# Designing a nanobody against a DUF2267 protein

The target is a DUF2267 domain-containing protein from Candidatus Liptonbacteria.

Target sequence: MNGTSSRGDFAAQFDKALKNAFAKAGLSEADKELALRNLERALILNFCGRAHDLLSPEAQRQLEEKDLKTLDEAMKFLASALPQNKLREVFAAAVGEVMGDFIEKAGM

Starting nanobody, numbered sequentially along the chain: QVQLQESGGGLVQAGGSLRLSCVASGRIYDDDMMVWFRQAPGKERKFVAAILLEYPMYAESVKGRFTISRDNAKNTVHLQMNSLKPEDTAVYYCHSLKSETGAEYWGKGTQVTVSS

Predicted starting complex, target first:
């Protein structure tokens, strides 16, 4: 059975995905930068929020203490604390909610 | 240059199902964003669903009823539409945003008509 990634690691591919979404939003350059930061933060919070109750108590305490600034950091932490299939499920749900809402509300 | 061709539209009764396909003339990669839009008569084109990598995204009005999927080996994107409603009546367009070039491509659309 082949791997699921075709071009680079998971976090790098999704960072490119966020940038592609902003290209479609039609925002000014200043607004794009702010919106990108806000979208990434919203995705991190949603992702971690969905994962929280699936973590061991030790991992929950670690997550609550961390200041995860990037999607890559969040992905690396949660990958160490969840089975791969669960990680992918949780991330897919977070993407669907956060990016879906953004695309729809931006009038794309 | 990439050409997109939609198929699978038609007339269906409310509550029914249709499956749309979008075939690309060139290679589709996981990091290309593939999108379905729809446009009802006299209305603006609206987002329906998108897929990027393995992650689907949906407009609120179709969530739970529509499923987007992608088969890169066949250069094809699908939209499975279940529990169709008259307000889903529209021309459905496939759209591609190529990651490496930023180029955008549109299909010519396929008509979906849902009768009450």
């Amino acid at each position: 059975m082949n791997g699921t990634s075709s071009r680079g690691d998971f976090a790098a591919q999704f960072d490119k995905a966020l940038k592609n979404a902003f290209a479609k939003a039609g925002l000014s350059e200043a607004d794009k930068e702010l919106a990108l930061r806000n979208l990434e933060r919203a995705l991190i919070l949603n992702f971690c929020g969905r994962a929280h109750d699936l973590l061991s108590p030790e991992a929950q305490r670690q997550l609550e203490e961390k200041d995860l600034k990037t999607l890559d950091e969040a992905m690396k932490f949660l990958a160490s604390a969840l089975p791969q299939n669960k990680l992918r499920e949780v991330f897919a749900a977070a993407v669907g909610e956060v990016m879906g809402d953004f695309i729809e509300k931006a009038g794309m | 240059q990439v050409q997109l061709q939609e198929s699978g539209g038609g007339l269906v009764q409310a509550g029914g199902s249709l499956r749309l396909s979008c075939v690309a003339s060139g290679r589709i990669y996981d990091d290309d964003m593939m999108v379905w839009f729809r446009q009802a008569p006299g209305k603006e084109r609206k987002f329906v669903a998108a897929i990027l990598l393995e992650y689907p995204m949906y407009a609120e009005s179709v969530k739970g009823r529509f499923t987007i999927s992608r088969d890169n080996a066949k250069n094809t994107v699908h939209l499975q539409m279940n529990s169709l409603k008259p307000e889903d009546t529209a021309v459905y367009y496939c759209h591609s945003l190529k990651s490496e070039t930023g180029a955008e491509y549109w299909g010519k659309g396929t008509q979906v008509t849902v009768s009450s």

Every structure here is computed, and every effect reflects how a prediction model rates the interface, with nothing measured.

## CDR2 and the target's hydrophobic face

Round 1 changes the nanobody's leucine 53 to isoleucine and tyrosine 58 to phenylalanine, both in CDR2, and is predicted to strengthen binding. Residue 53 moves from the target's Gln13 to its Phe10, a more natural partner for a hydrocarbon side chain. Residue 58, which grazed the target's Gly100 and Glu104, now brushes only Gly100. Either substitution could be responsible, and both enter the template, the best design so far, on which the next round builds.

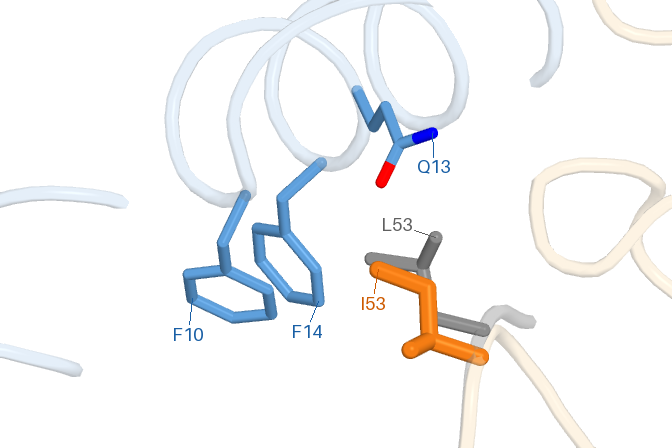
Leucine 53 to isoleucine, with the old side chain in gray, the new one in orange and the target's Phe10, Gln13 and Phe14 in blue. These views use one predicted model apiece and draw its polar contacts as dashes; some don't hold up in repeat predictions, and the text doesn't count them.

Round 2 combines tyrosine 55 to phenylalanine and phenylalanine 58 to tyrosine in CDR2 with serine 99 to asparagine in CDR3. It scores below the template. Residue 55 keeps the target's Phe10, Phe91, Ala92 and Val95 and adds Phe14, as does the nanobody's Ile53. Asn99 adds packing on the target's Lys16 and a further hydrogen bond to Asn20, while Tyr58 stays peripheral. These gains do not explain the decline, and the set is dropped.

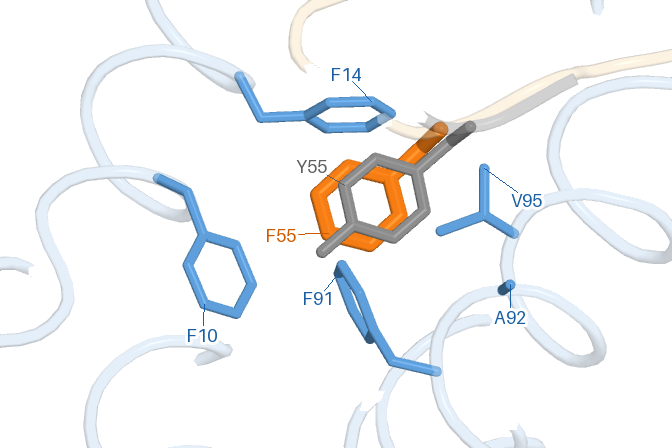
Tyrosine 55 to phenylalanine, with the target's Phe10, Phe14, Phe91, Ala92 and Val95.

In round 3, methionine 57 to phenylalanine in CDR2 is computed to be unfavorable. The ring keeps the target's Met99 and trades Gly100 for Val95, while the nanobody's framework Phe47 loses the target's Glu104. A rigid ring may fit these surroundings less easily than flexible methionine, which stays.

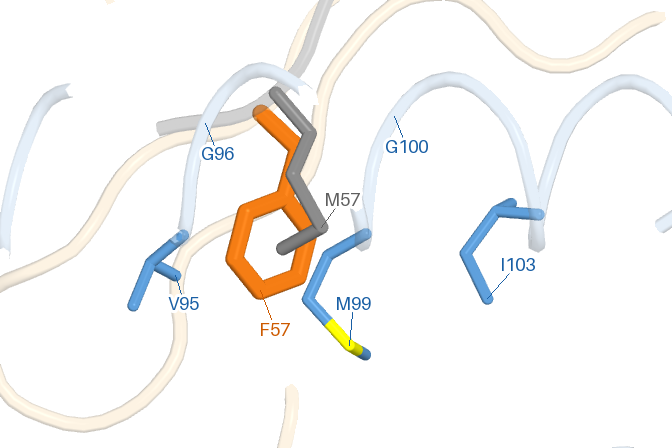
Methionine 57 to phenylalanine, beside the target's Val95, Met99 and Ile103.

Round 4 brings together tyrosine 55 to phenylalanine, methionine 57 to phenylalanine and, in CDR3, leucine 97 to phenylalanine. Predicted affinity is higher, and the nanobody shifts on the target. Phe55 again adds the target's Phe14, and Phe57 now reaches Ile103 as well as Val95 and Met99. Phe97 keeps the target's Ala21 but lets go of Asn20.

Elsewhere, the nanobody's Leu52 gains Leu18, its Ile53 swaps Phe10 for Phe14, and its framework Lys63 hydrogen bonds to the backbone of Gly96. Phe57 was unfavorable alone, so the rings may work together to seat CDR2 on this oily surface. All three carry forward.

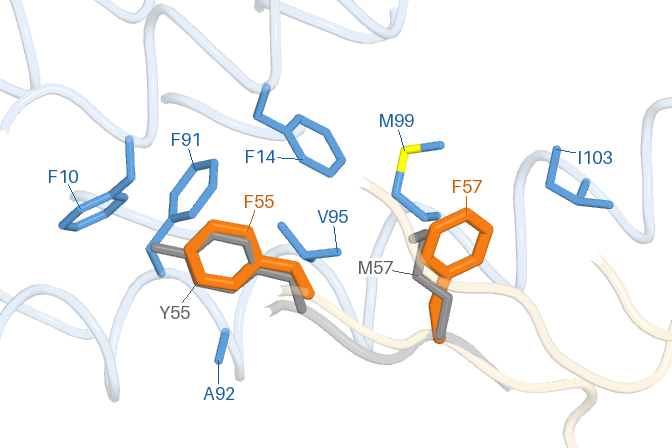
Tyrosine 55 and methionine 57, each changed to phenylalanine, among the target's Phe14, Phe91, Val95, Met99 and Ile103.

## Side chains along two stretches of target helix

Round 5, phenylalanine 97 to glutamine, leaves predicted binding about the same. Glutamine still lies against the target's Ala21 and adds a hydrogen bond to its backbone. That bond may only repay the cost of taking an amide out of water. The position appears to accept polar or aromatic residues, and the template keeps Phe97.

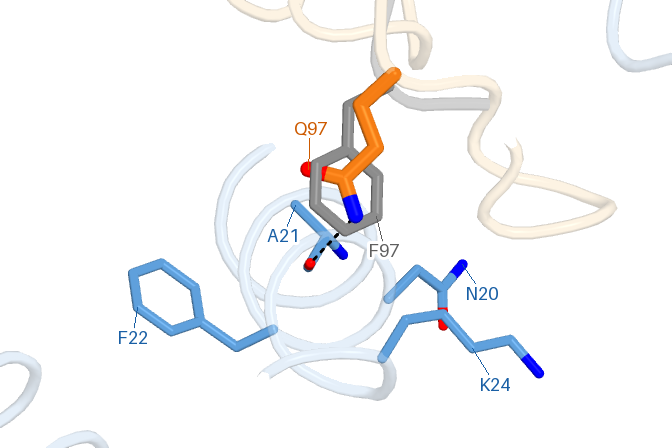
Phenylalanine 97 to glutamine, near the target's Asn20, Ala21 and Lys24.

With phenylalanine 57 to leucine in round 6, the design is far less likely to bind, by the model. The ring lay across the target's Val95, Met99 and Ile103, whereas the variant cannot be placed with confidence. Leucine is hydrophobic too, but may lack the reach of phenylalanine or methionine. Phe57 remains.

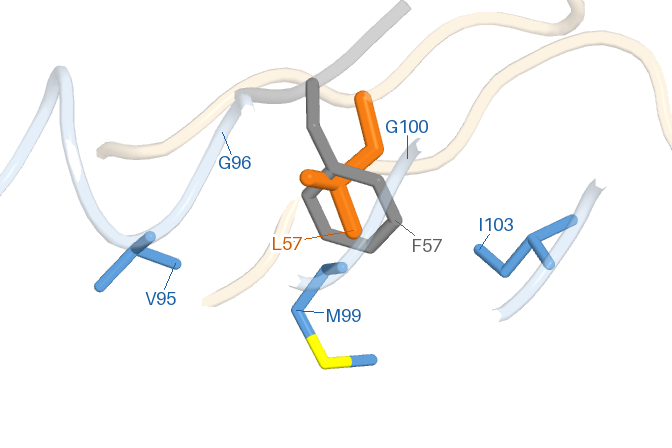
Phenylalanine 57 to leucine, facing the target's Val95, Met99 and Ile103.

Round 7 tries serine 99 to asparagine alone, and it scores above the template. Serine offered a hydrogen bond to the target's Asn20. Asparagine also bonds there and packs against both Ala17 and Asn20, although the nanobody's framework Phe37 loses the target's Met108. The small amide seems long enough to fill the space while still satisfying a polar partner. Part of a lower-scoring set in round 2, Asn99 now joins the template.

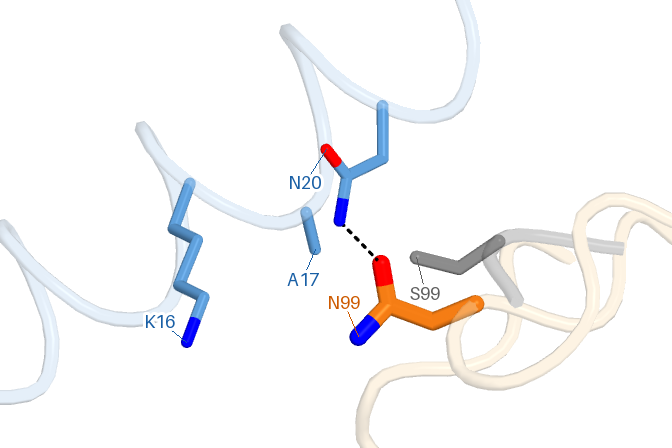
Serine 99 to asparagine, next to the target's Lys16, Ala17 and Asn20.

## The CDR2 core and the CDR3 edge

Round 8 changes leucine 52 to phenylalanine, phenylalanine 55 to leucine and phenylalanine 57 to isoleucine, and is predicted to weaken binding sharply. In the template, all three CDR2 residues touch the target's Phe14, with Leu52 also on Ala17 and Leu18. The variant has no reliable pose and is discarded. Its side chains are all still hydrophobic, which suggests that shape matters here, though no single substitution can be blamed.

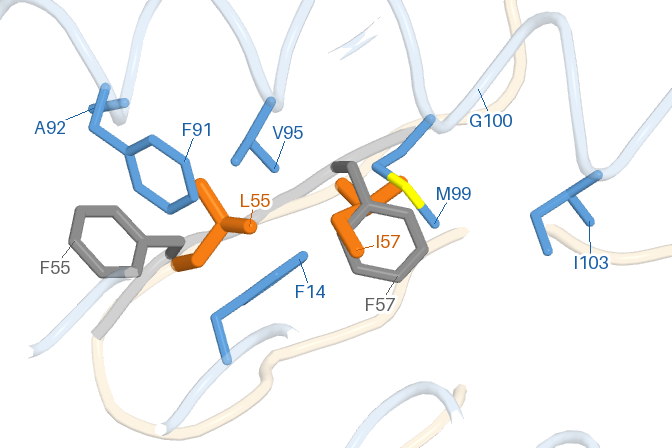
Phenylalanine 55 to leucine and phenylalanine 57 to isoleucine, laid onto the earlier pose near the target's Phe14, Val95 and Met99.

Round 9 takes leucine 52 to lysine, asparagine 99 to lysine and CDR3's glycine 102 to phenylalanine. Predicted affinity is much lower, and the model settles on no convincing complex. Lys52 would bring charge into a nonpolar patch, and Lys99 would sit near the target's Lys16. A ring at 102 might disturb the backbone hydrogen bond that glycine makes to the target's Lys24. Any of these could contribute, and none is kept.

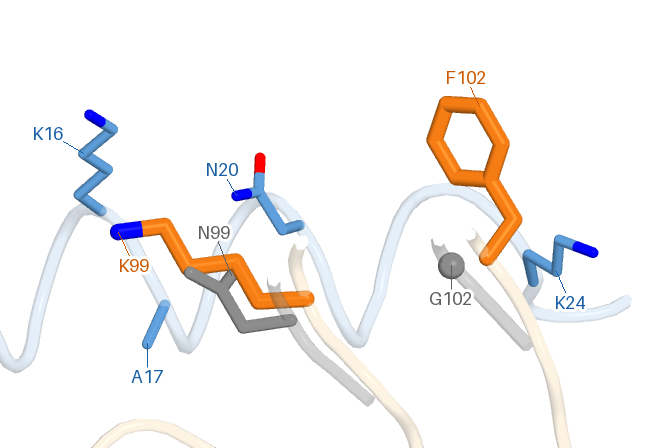
Asparagine 99 to lysine and glycine 102 to phenylalanine, laid onto the earlier pose beside the target's Lys16, Asn20 and Lys24.

Asparagine 99 to arginine, in round 10, is computed to be unfavorable. Where asparagine held the target's Ala17 and Asn20, arginine finds no lasting partner, and the nanobody's Phe57 and Phe97 lose Phe14 and Asn20, respectively. A long, positive side chain probably suits this shallow spot near Lys16 poorly, so Asn99 stays.

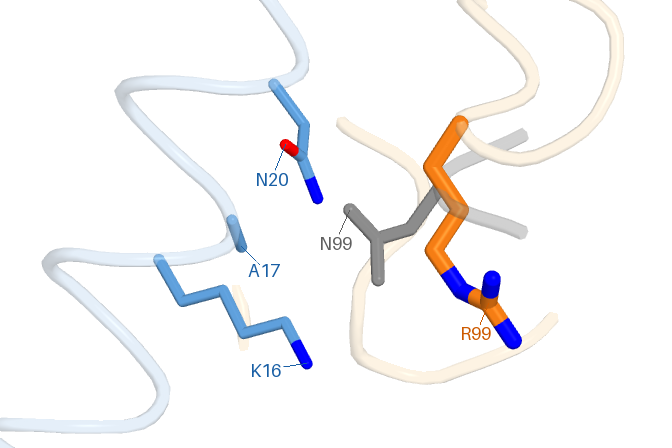
Asparagine 99 to arginine, by the target's Lys16, Ala17 and Asn20.

Round 11 makes three CDR2 substitutions: leucine 52 to isoleucine, glutamate 54 to lysine and alanine 59 to histidine. The result scores far below the template and has no trustworthy pose. Glu54 formed a salt bridge with the target's Arg88, so lysine would turn attraction into repulsion. Isoleucine may also fit the Leu52 site differently, while Ala59 had no steady contact to lose. The causes cannot be separated, and the template stands.

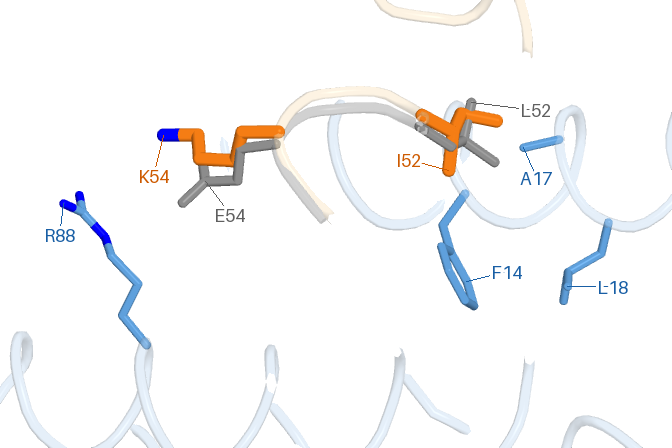
Leucine 52 to isoleucine and glutamate 54 to lysine, with the target's Phe14, Ala17, Leu18 and Arg88.

## Around the target's Ala17, Leu18 and Ala21

Round 12 tests leucine 52 to methionine alone, which is predicted to weaken binding greatly. Methionine keeps the target's Phe14 and Ala17 but misses Leu18. The nanobody also loses Glu54's packing on Arg88, Phe57's contact with Phe14 and Lys63's bond to Gly96. Leucine's forked tip seems to position the wider interface, and it is retained.

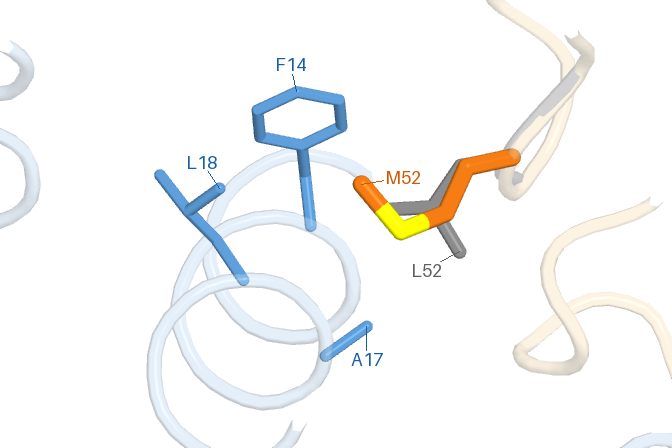
Leucine 52 to methionine, against the target's Phe14, Ala17 and Leu18.

In round 13, asparagine 99 to threonine gives much lower predicted affinity. Threonine touches the target's Ala17 but neither packs on nor bonds to Asn20, and the same Phe57 and Lys63 contacts disappear. Since serine could make that bond, threonine's extra methyl group may hold its hydroxyl at an awkward angle. The template keeps asparagine.

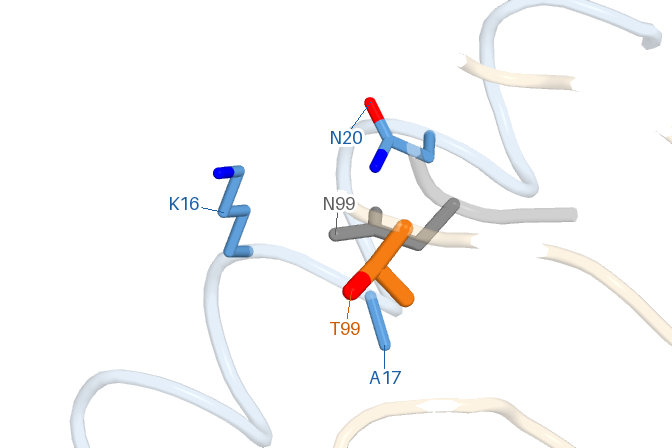
Asparagine 99 to threonine, alongside the target's Lys16, Ala17 and Asn20.

Round 14 changes methionine 33 to phenylalanine in CDR1, leaving the design less likely to bind, by the model. Both side chains rest on the target's Ala21. The nanobody's Asn99 gains hydrogen bonds, but its Leu52 loses Leu18 and its Phe57 loses Phe14 and Val95. The bulkier ring may lever CDR2 away from the target, and Met33 stays.

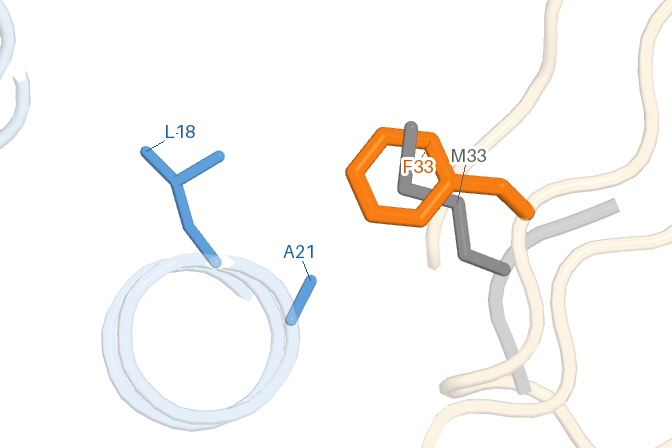
Methionine 33 to phenylalanine, near the target's Leu18 and Ala21.

## CDR2 around the target's Phe14

Round 15 returns phenylalanine 55 to tyrosine and scores far below the template. The ring keeps the target's Phe10, Phe91, Ala92 and Val95 but loses Phe14, while the nanobody's Phe37 regains Met108. Earlier templates carried tyrosine here, so its hydroxyl may be costly mainly in the shifted pose, where it could stop the ring from settling among nonpolar neighbors. Phe55 is kept.

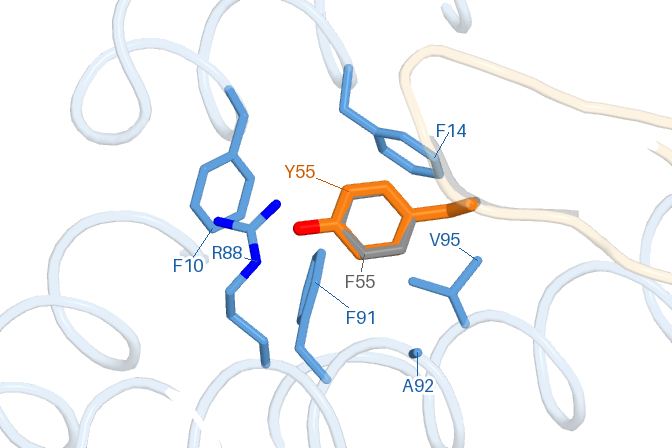
Phenylalanine 55 to tyrosine, amid the target's Phe10, Phe14, Phe91, Ala92 and Val95.

Round 16 combines leucine 52 to proline, glutamate 54 to lysine and glycine 102 to alanine, a set computed to be strongly unfavorable. No dependable pose emerges. Proline could bend CDR2 and give up leucine's packing, lysine again reverses the charge facing the target's Arg88, and alanine may restrict the backbone near its Lys24. Their shares are unknown, and all are dropped.

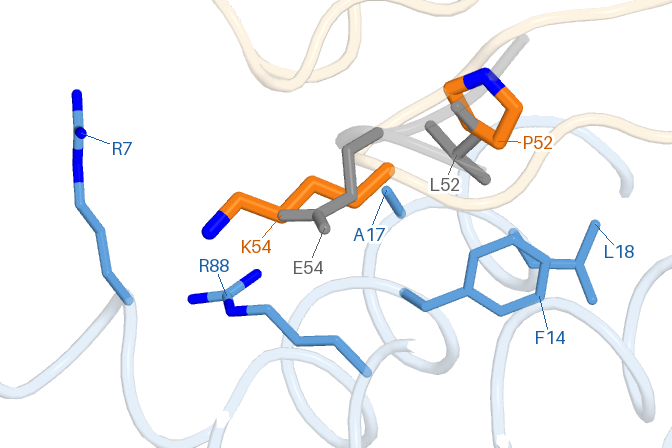
Leucine 52 to proline and glutamate 54 to lysine, laid onto the earlier pose near the target's Phe14, Leu18 and Arg88.

With leucine 52 to threonine in round 17, predicted affinity is far lower. The model can no longer dock the nanobody confidently. Threonine is shorter and more polar, and probably cannot span the target's Phe14, Ala17 and Leu18 as leucine does. The template is unchanged.

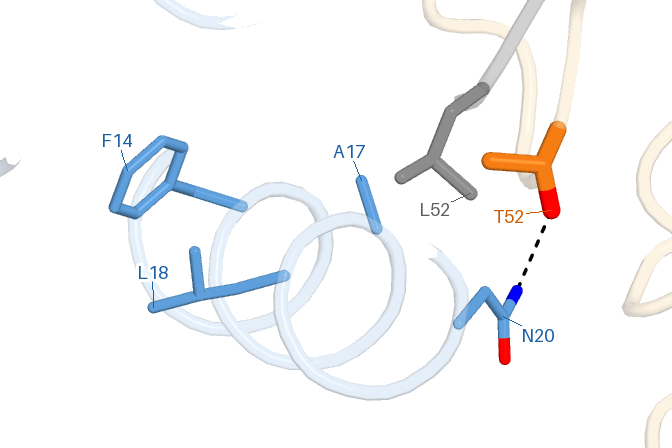
Leucine 52 to threonine, with the target's Phe14, Ala17, Leu18 and Asn20.

## What this target wants

The best design is the one from round 7, carrying Ile53, Phe55, Phe57, Phe58, Phe97 and Asn99. It scores far above the starting nanobody, and its interface is predicted with confidence.

Its sequence: QVQLQESGGGLVQAGGSLRLSCVASGRIYDDDMMVWFRQAPGKERKFVAAILIEFPFFAESVKGRFTISRDNAKNTVHLQMNSLKPEDTAVYYCHSFKNETGAEYWGKGTQVTVSS

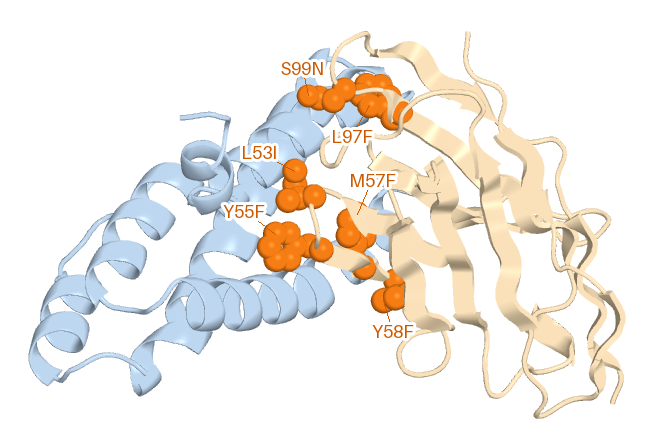
The whole final complex, with the target in pale blue, the nanobody in pale orange and the side chains that differ from the start as orange spheres.

The predictions favor a closely fitted hydrophobic CDR2 gathered around the target's Phe14. That means leucine at nanobody position 52 to reach Ala17 and Leu18, phenylalanine at 55 among Phe10, Phe91, Ala92 and Val95, and, in that company, phenylalanine at 57 across Val95, Met99 and Ile103. At the edge, they favor asparagine at 99 to pack on and bond to the target's Asn20, and flexible methionine at 33 over Ala21. Position 97 takes phenylalanine or glutamine about equally well.

Glu54 opposite the target's Arg88 and Gly102 beside its Lys24 look worth keeping, although neither was changed alone. In this pose, the predictions argue against replacing Leu52, adding a hydroxyl at 55, shortening residue 57, putting a ring at 33, or using arginine or threonine at 99.